# Nanobody variants against Halorhodospira halophila RecX

Target, the regulatory protein RecX: MSEAGAASEAVRDAALRLLARREHTRRELAQKLARRGHDPGYVHPVLEALAEEGLLDEGRFAEVFVRSRVERGQGPVRIAQELRQRGVADGVIDEVLEDAEVDWLAQARAVRERRFGAGVPADRREALRQAQFLQRRGFTADQVRAAAAAADEDDERGPYG

Starting nanobody (VHH): QVQLVESGGGVVQPGRSLRLSCAASGFTISTYQTGWYRQAPGKQRELVASIMIFRGRINYADSVKGRFTISRDNSKNTMYLQMNSLKPEDTAVYYCATLDAEGDDGIWYWGQGTQVTVSS

The predicted pose of the binder on its target:
């Protein structure tokens, strides 16, 4: 067995031990393998092979992540941002969020109601407070506006009042 | 809390069939990624078949396509692997597994495995 073959086998064995415990993105697994002293030149081809074999799958990771974050009341903007930070490709993120078939406006309304109770916000000040909460949860501007709108909100704005 | 119990393994001759079962408790099998993996003596673990969370998409390893079928019975919270046209190279310990969103990280839960031996 060549030195290159032995190094590749060692990388693969280490990767499989890590993957037995939890799913990883490619970036996360590469970082862990680097901390264990593995040469990046052997790591990249091994991770590509594991992905082709379905033993490493960013879509699988992203689906679990999306489901968990939806259950925690997060919106699509924050979920996508966090997946990106973990190293999931934008194409995978877009596909997984589409496949989840979440009604994001209904989700925003449900999250608002769990925190603040049923019914629309009574006035503009309360509507703003609830909108800020939903924005921190990662809903889009349109979703936030629709979910936290006060009754007759348009009449409370404008120079002529 | 999450538990997976495999059954249905055994010794069979080439060309025969086996059906593996994986009874799940502590979670609802239809809402989690679940699948079958195998490990032969002296070899590394490989994916056999999986059912994805969204839309229920099914993936198979190339080596088993057309011969193996993964399925679920949601009323029994049980996953199955129907293995037809078995070959000696299918000899392995078969594990069912699920990927759970404990914390933020996607933790694997594994069954204890069931042995499948294909030999004449």

The site is mostly helical. RecX presents a basic stretch at R21 and R22, a helix running through R60, E63, V64 and R67, further positive charge at R69, R72 and R86, and an acidic patch at E95, D99 and E101. In the starting complex, the binder's CDR1 meets that helix, CDR2 reaches from it to the acidic patch, and CDR3 lies around target R22. Framework residues cover target R12, L16, A20 and L55.

Numbering is sequential along each chain and follows no antibody scheme. All structures and outcomes here come from computed predictions, with no measured affinity behind them. Each candidate makes replacements in the incumbent, the best binder so far, and is compared with it.

## 1. M52Y/R57Y

The predicted effect of M52Y/R57Y in CDR2 is strongly negative. Y52 keeps contact with target E63 and trades R60 for a hydrogen bond to D57. Binder R57 forms salt bridges with target E95 and D99, whereas Y57 only grazes D99, and neighbouring R55 loses its bridge to target E101. Weaker charge pairing is a plausible cause, though the two replacements cannot be separated.

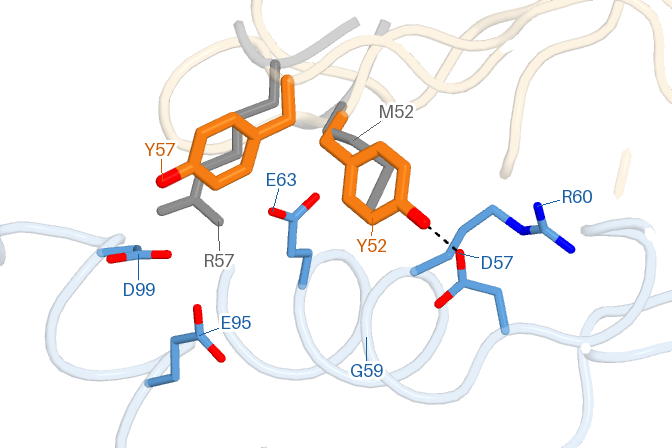
M52Y/R57Y near target D57, R60, E63, E95 and D99, with old side chains gray, new ones orange and target residues blue. In every panel, a dashed line is a polar contact in that particular model; some don't hold up in repeat predictions, and the text doesn't count them.

## 2. R55H

R55H, also in CDR2, is predicted to impair binding severely. The arginine pairs with target D99 and E101, while the histidine variant cannot be placed reliably. Histidine is shorter and mostly uncharged at neutral pH, which suggests that the acidic patch needs a long, positive side chain here.

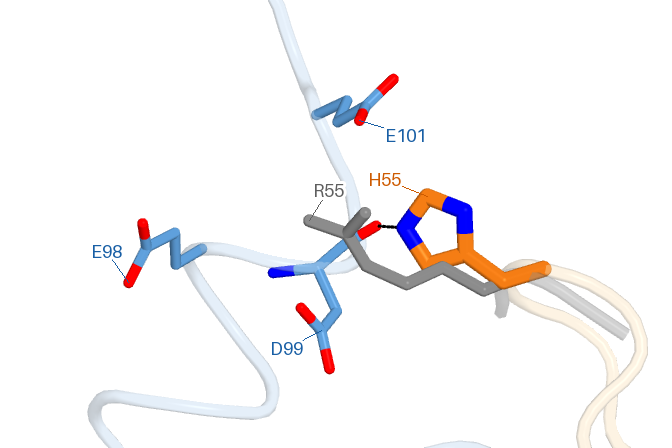
R55H beside target E98, D99 and E101.

## 3. F54Q

F54Q is far inferior by the score. The CDR2 phenylalanine rests among target E63, V66, V96, D99 and A100, with its backbone hydrogen-bonded to E63. Glutamine leaves the binding mode uncertain. A flexible polar amide is probably a poor substitute for a ring against these valine and alanine side chains.

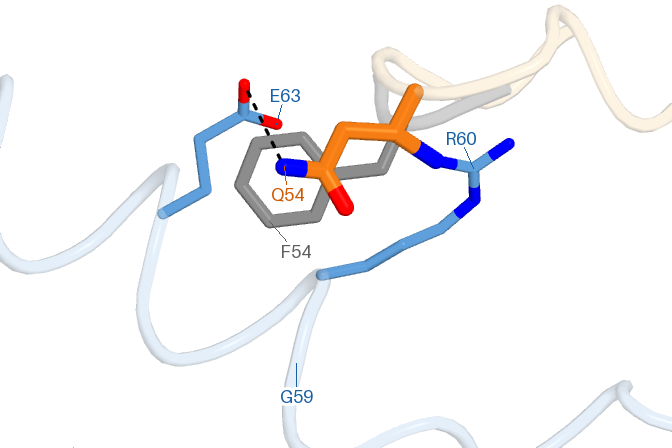
F54Q with target G59, R60 and E63, the old binder superimposed on the new pose.

## 4. T31W/D105Y

Together, T31W in CDR1 and D105Y in CDR3 have a negative predicted effect. W31 keeps the backbone hydrogen bond to target R67 but loses the one made by the threonine side chain. Y105 still lies against target R22, without the aspartate's salt bridges to R22 and R86. Either loss could matter, and new hydrogen bonds from binder Q33 apparently do not compensate.

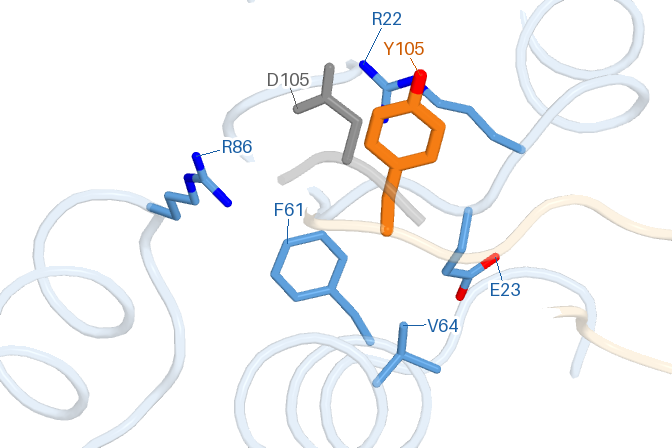
D105Y among target R22, E23, F61, V64 and R86.

## 5. Q33P

Q33P in CDR1 is predicted to improve binding and becomes the incumbent. Glutamine contacts target R60, whereas proline sits against target V64 and R67. The pose shifts, taking binder L47 from target G54 to R60 and bringing binder E46 against target L16. Proline may help by presenting a nonpolar ring to the helix or by restraining the loop, but the wider movement makes the cause hard to isolate.

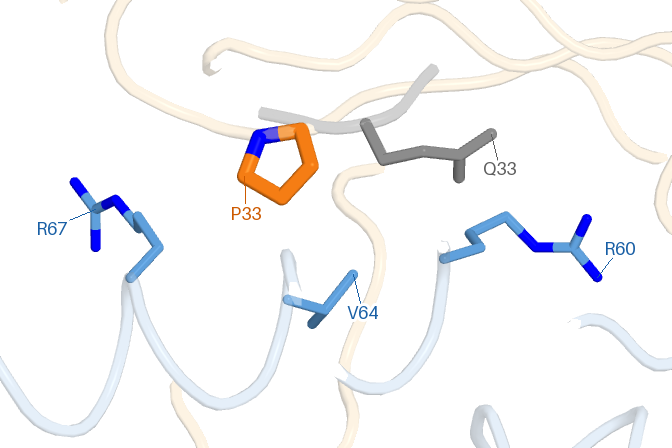
Q33P beside target R60, V64 and R67.

## 6. R55N/L99R

Against the new incumbent, R55N/L99R is far inferior by the score. The prediction gives no dependable arrangement for the complex. Asparagine removes the charge that binder R55 pairs with target D99. In CDR3, arginine replaces a leucine lying against target R60 and V64, where it could meet a like charge. The first change echoes R55H, but either may be responsible.

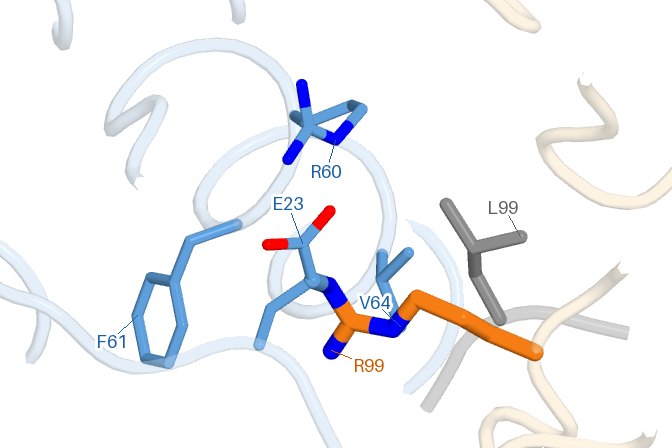
L99R with target E23, R60, F61 and V64.

## 7. A101E

A101E in CDR3 has a strongly negative predicted effect. In the incumbent, the alanine nestles against target F61, V64 and F65. With glutamate, the binder has no trustworthy placement. The likely difficulty is the cost of stripping water from a carboxylate to set it on a hydrophobic surface.

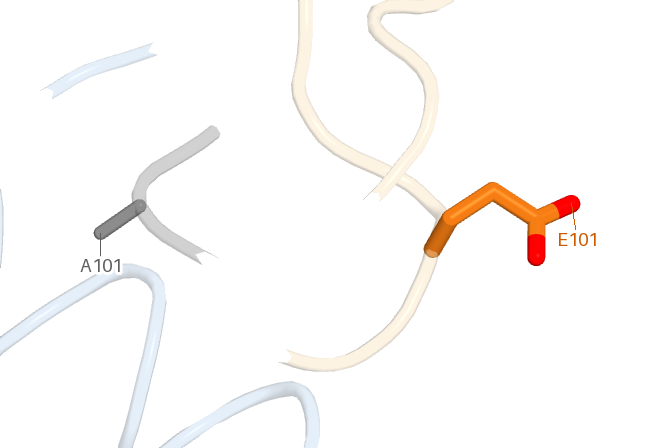
A101E, with the old binder superimposed on the new pose and no target residue near enough to draw.

## 8. Y32H

The predicted effect of Y32H in CDR1 is roughly neutral, so the incumbent keeps tyrosine. Both rings lie against target R67, and histidine adds a hydrogen bond to it. As the pose shifts, binder P33 trades target R67 for R60 and framework contacts rearrange. An added hydrogen bond need not bring a net gain.

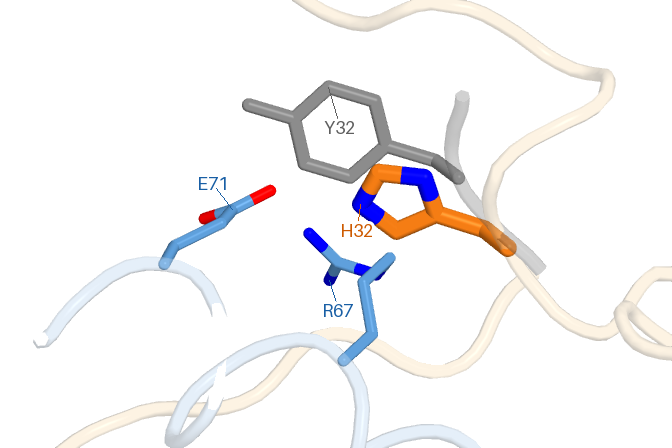
Y32H beside target R67 and E71.

## 9. I53W

I53W is predicted to impair binding greatly. The CDR2 isoleucine contacts target R67 in the incumbent, and the tryptophan variant settles into no reliable pose. The bulky indole may not fit beside the helix without displacing its neighbour, binder F54.

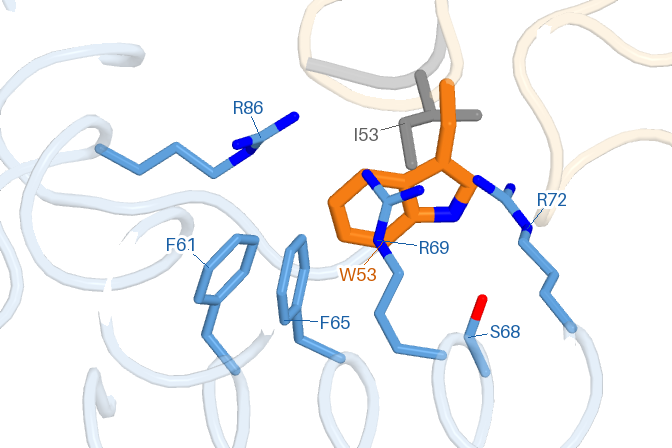
I53W with target F61, F65, S68, R69, R72 and R86, the old binder overlaid on the new pose.

## 10. P33L/F54W

For P33L/F54W, the predicted effect is strongly negative. Binder P33 touches target V64 and R67, and binder F54 fits a surface that includes target V66, V96 and A100. The new contacts are too uncertain to interpret. Tryptophan may be too large for the phenylalanine's place, though losing the proline could also contribute.

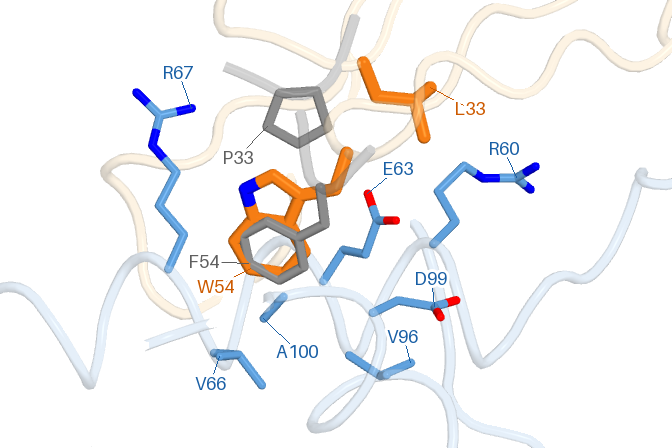
P33L/F54W among target R60, E63, V66, R67, V96, D99 and A100.

## 11. G103E

By the score, G103E in CDR3 is far inferior. Glycine makes only marginal contact with target R22, and the glutamate variant's position is unresolved, so contacts do not explain the result. The loop may need a backbone conformation that glycine adopts more easily than other residues.

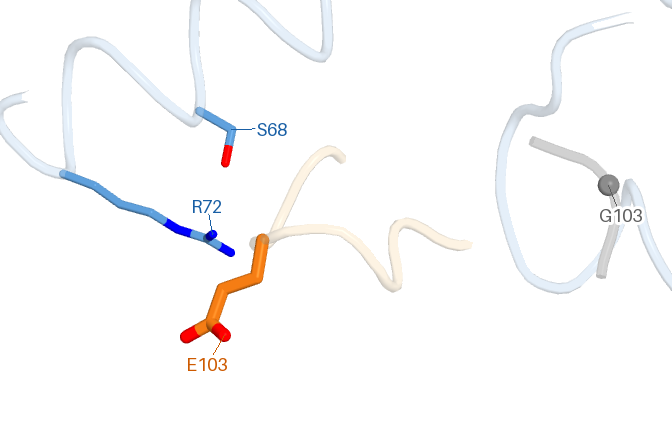
G103E with target S68 and R72, the old binder overlaid on the new pose.

## 12. P33W/M52K

P33W/M52K is about level with the incumbent by the score and is not kept. W33 leans on target R60 in place of V64 and R67, while K52 retains target E63 and gives up R60. In the shifted pose, binder Y37 gains hydrogen bonds to target R60 and the G54 backbone, and framework contacts with target L16 are lost. Gains and losses may cancel.

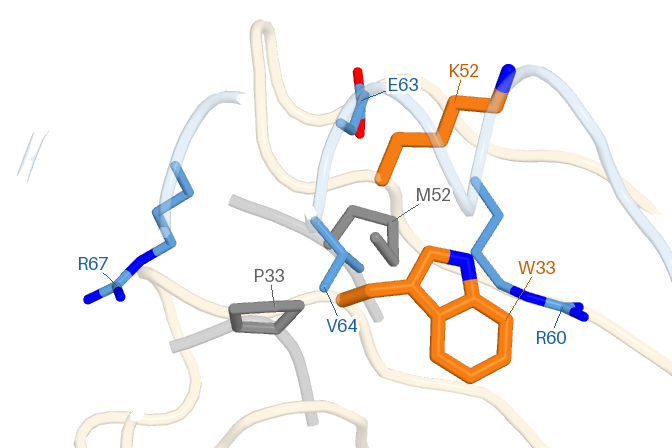
P33W/M52K beside target R60, E63, V64 and R67.

## 13. E102D

E102D in CDR3 is predicted to impair binding sharply. Glutamate lies along target F65, S68 and R72, hydrogen-bonds to S68 and forms salt bridges with R69 and R72. Aspartate keeps those bridges and adds target R86, but loses the packing and the hydrogen bond. In this pose, reach appears to matter as well as charge.

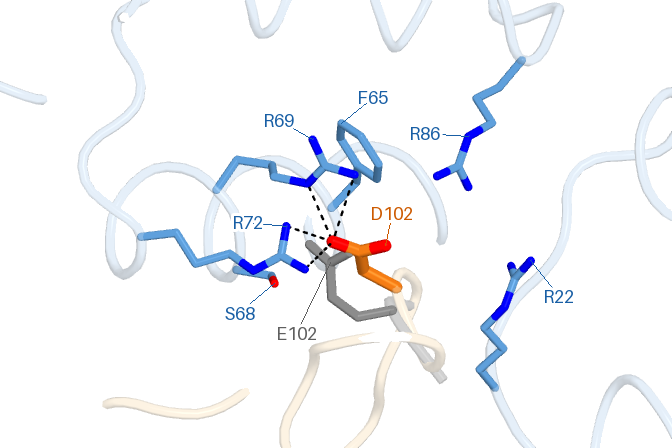
E102D among target R22, F65, S68, R69, R72 and R86.

## 14. S50W

The candidate with S50W in CDR2 is inferior by the score. Serine scarcely reaches target R60, whereas tryptophan rests against it. The pose moves: binder Y37 gains contacts, but binder P33, Q44 and E46 lose target R67, R17 and L16, respectively. Those losses also accompany the neutral Y32H, so they do not clearly explain the decline.

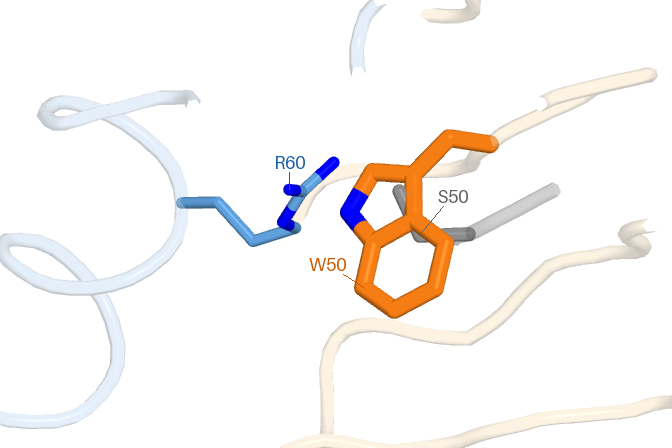
S50W beside target R60.

## 15. D100Y

D100Y in CDR3 has a positive predicted effect and joins Q33P in the incumbent. The aspartate makes a backbone-to-backbone hydrogen bond with target E23, while tyrosine has no persistent contact with RecX. The pose shifts, bringing binder T31, P33 and Y37 against target R67, R60 and L55, respectively. The benefit is presumably indirect, perhaps through loop shape or the removal of a negative charge near target E23.

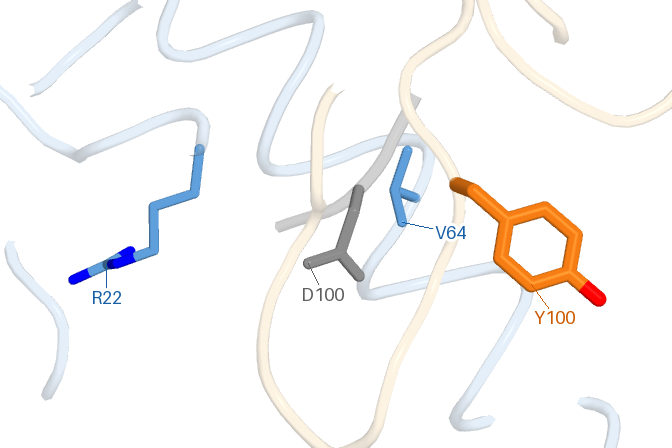
D100Y with target R22 and V64.

## 16. R57K/A101M

R57K/A101M is slightly superior by the score and is carried forward. K57 preserves the salt bridges to target E95 and D99. Binder A101 only brushes target V64 in the current incumbent, whereas methionine extends across F61, V64, F65 and S68. Fuller hydrophobic contact is a plausible source of the small gain, but neither replacement is tested alone.

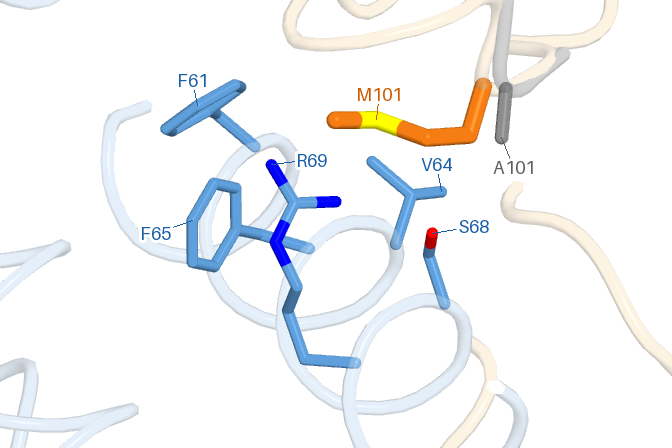
A101M among target F61, V64, F65, S68 and R69.

## The resulting design

The best design overall carries Q33P/R57K/D100Y/A101M. It is far superior to the start by the score, and its interface is predicted with confidence.

Final sequence: QVQLVESGGGVVQPGRSLRLSCAASGFTISTYPTGWYRQAPGKQRELVASIMIFRGKINYADSVKGRFTISRDNSKNTMYLQMNSLKPEDTAVYYCATLYMEGDDGIWYWGQGTQVTVSS

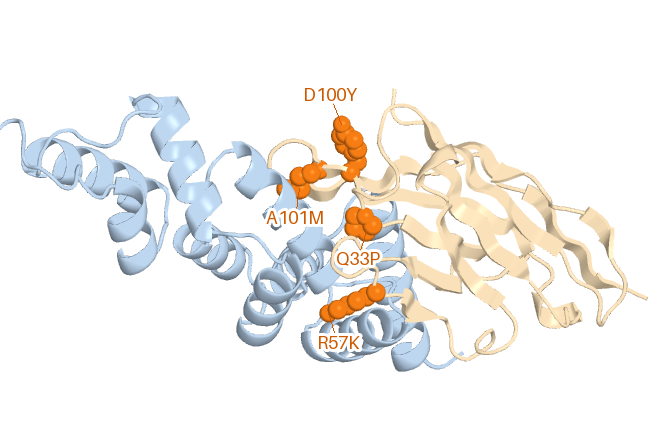
The whole final complex, with RecX pale blue, the binder pale orange and side chains that differ from the start as orange spheres.

## What RecX wants from a binder

In CDR2, the predictions favor phenylalanine at 54 against target V66, V96 and A100, with isoleucine beside it at 53. They also favor positive side chains facing the acidic patch: arginine at 55, and lysine or arginine at 57. In CDR1, proline is preferred to glutamine at 33, although tryptophan paired with K52 does about as well. Position 32 accepts tyrosine or histidine.

In CDR3, the predictions favor a nonpolar residue at 101 against target F61, V64 and F65, tyrosine over aspartate at 100, and glycine at 103. Glutamate is preferred to aspartate at 102 where tested, although it is not among the final design's contacts. Binder D104 and D105 pair with target arginines, and binder L99 lies against target R60 and V64. Binder W108 and the framework contribute further contacts, but no candidate tests them.

The single replacements to avoid, by these predictions, put histidine at binder position 55, glutamine at 54, glutamate at 101 or 103, aspartate at 102, or tryptophan at 50 or 53. Removing the charge at 57 or 105, adding one at 99 and enlarging the ring at 54 also look unfavorable, though that evidence comes only from paired replacements.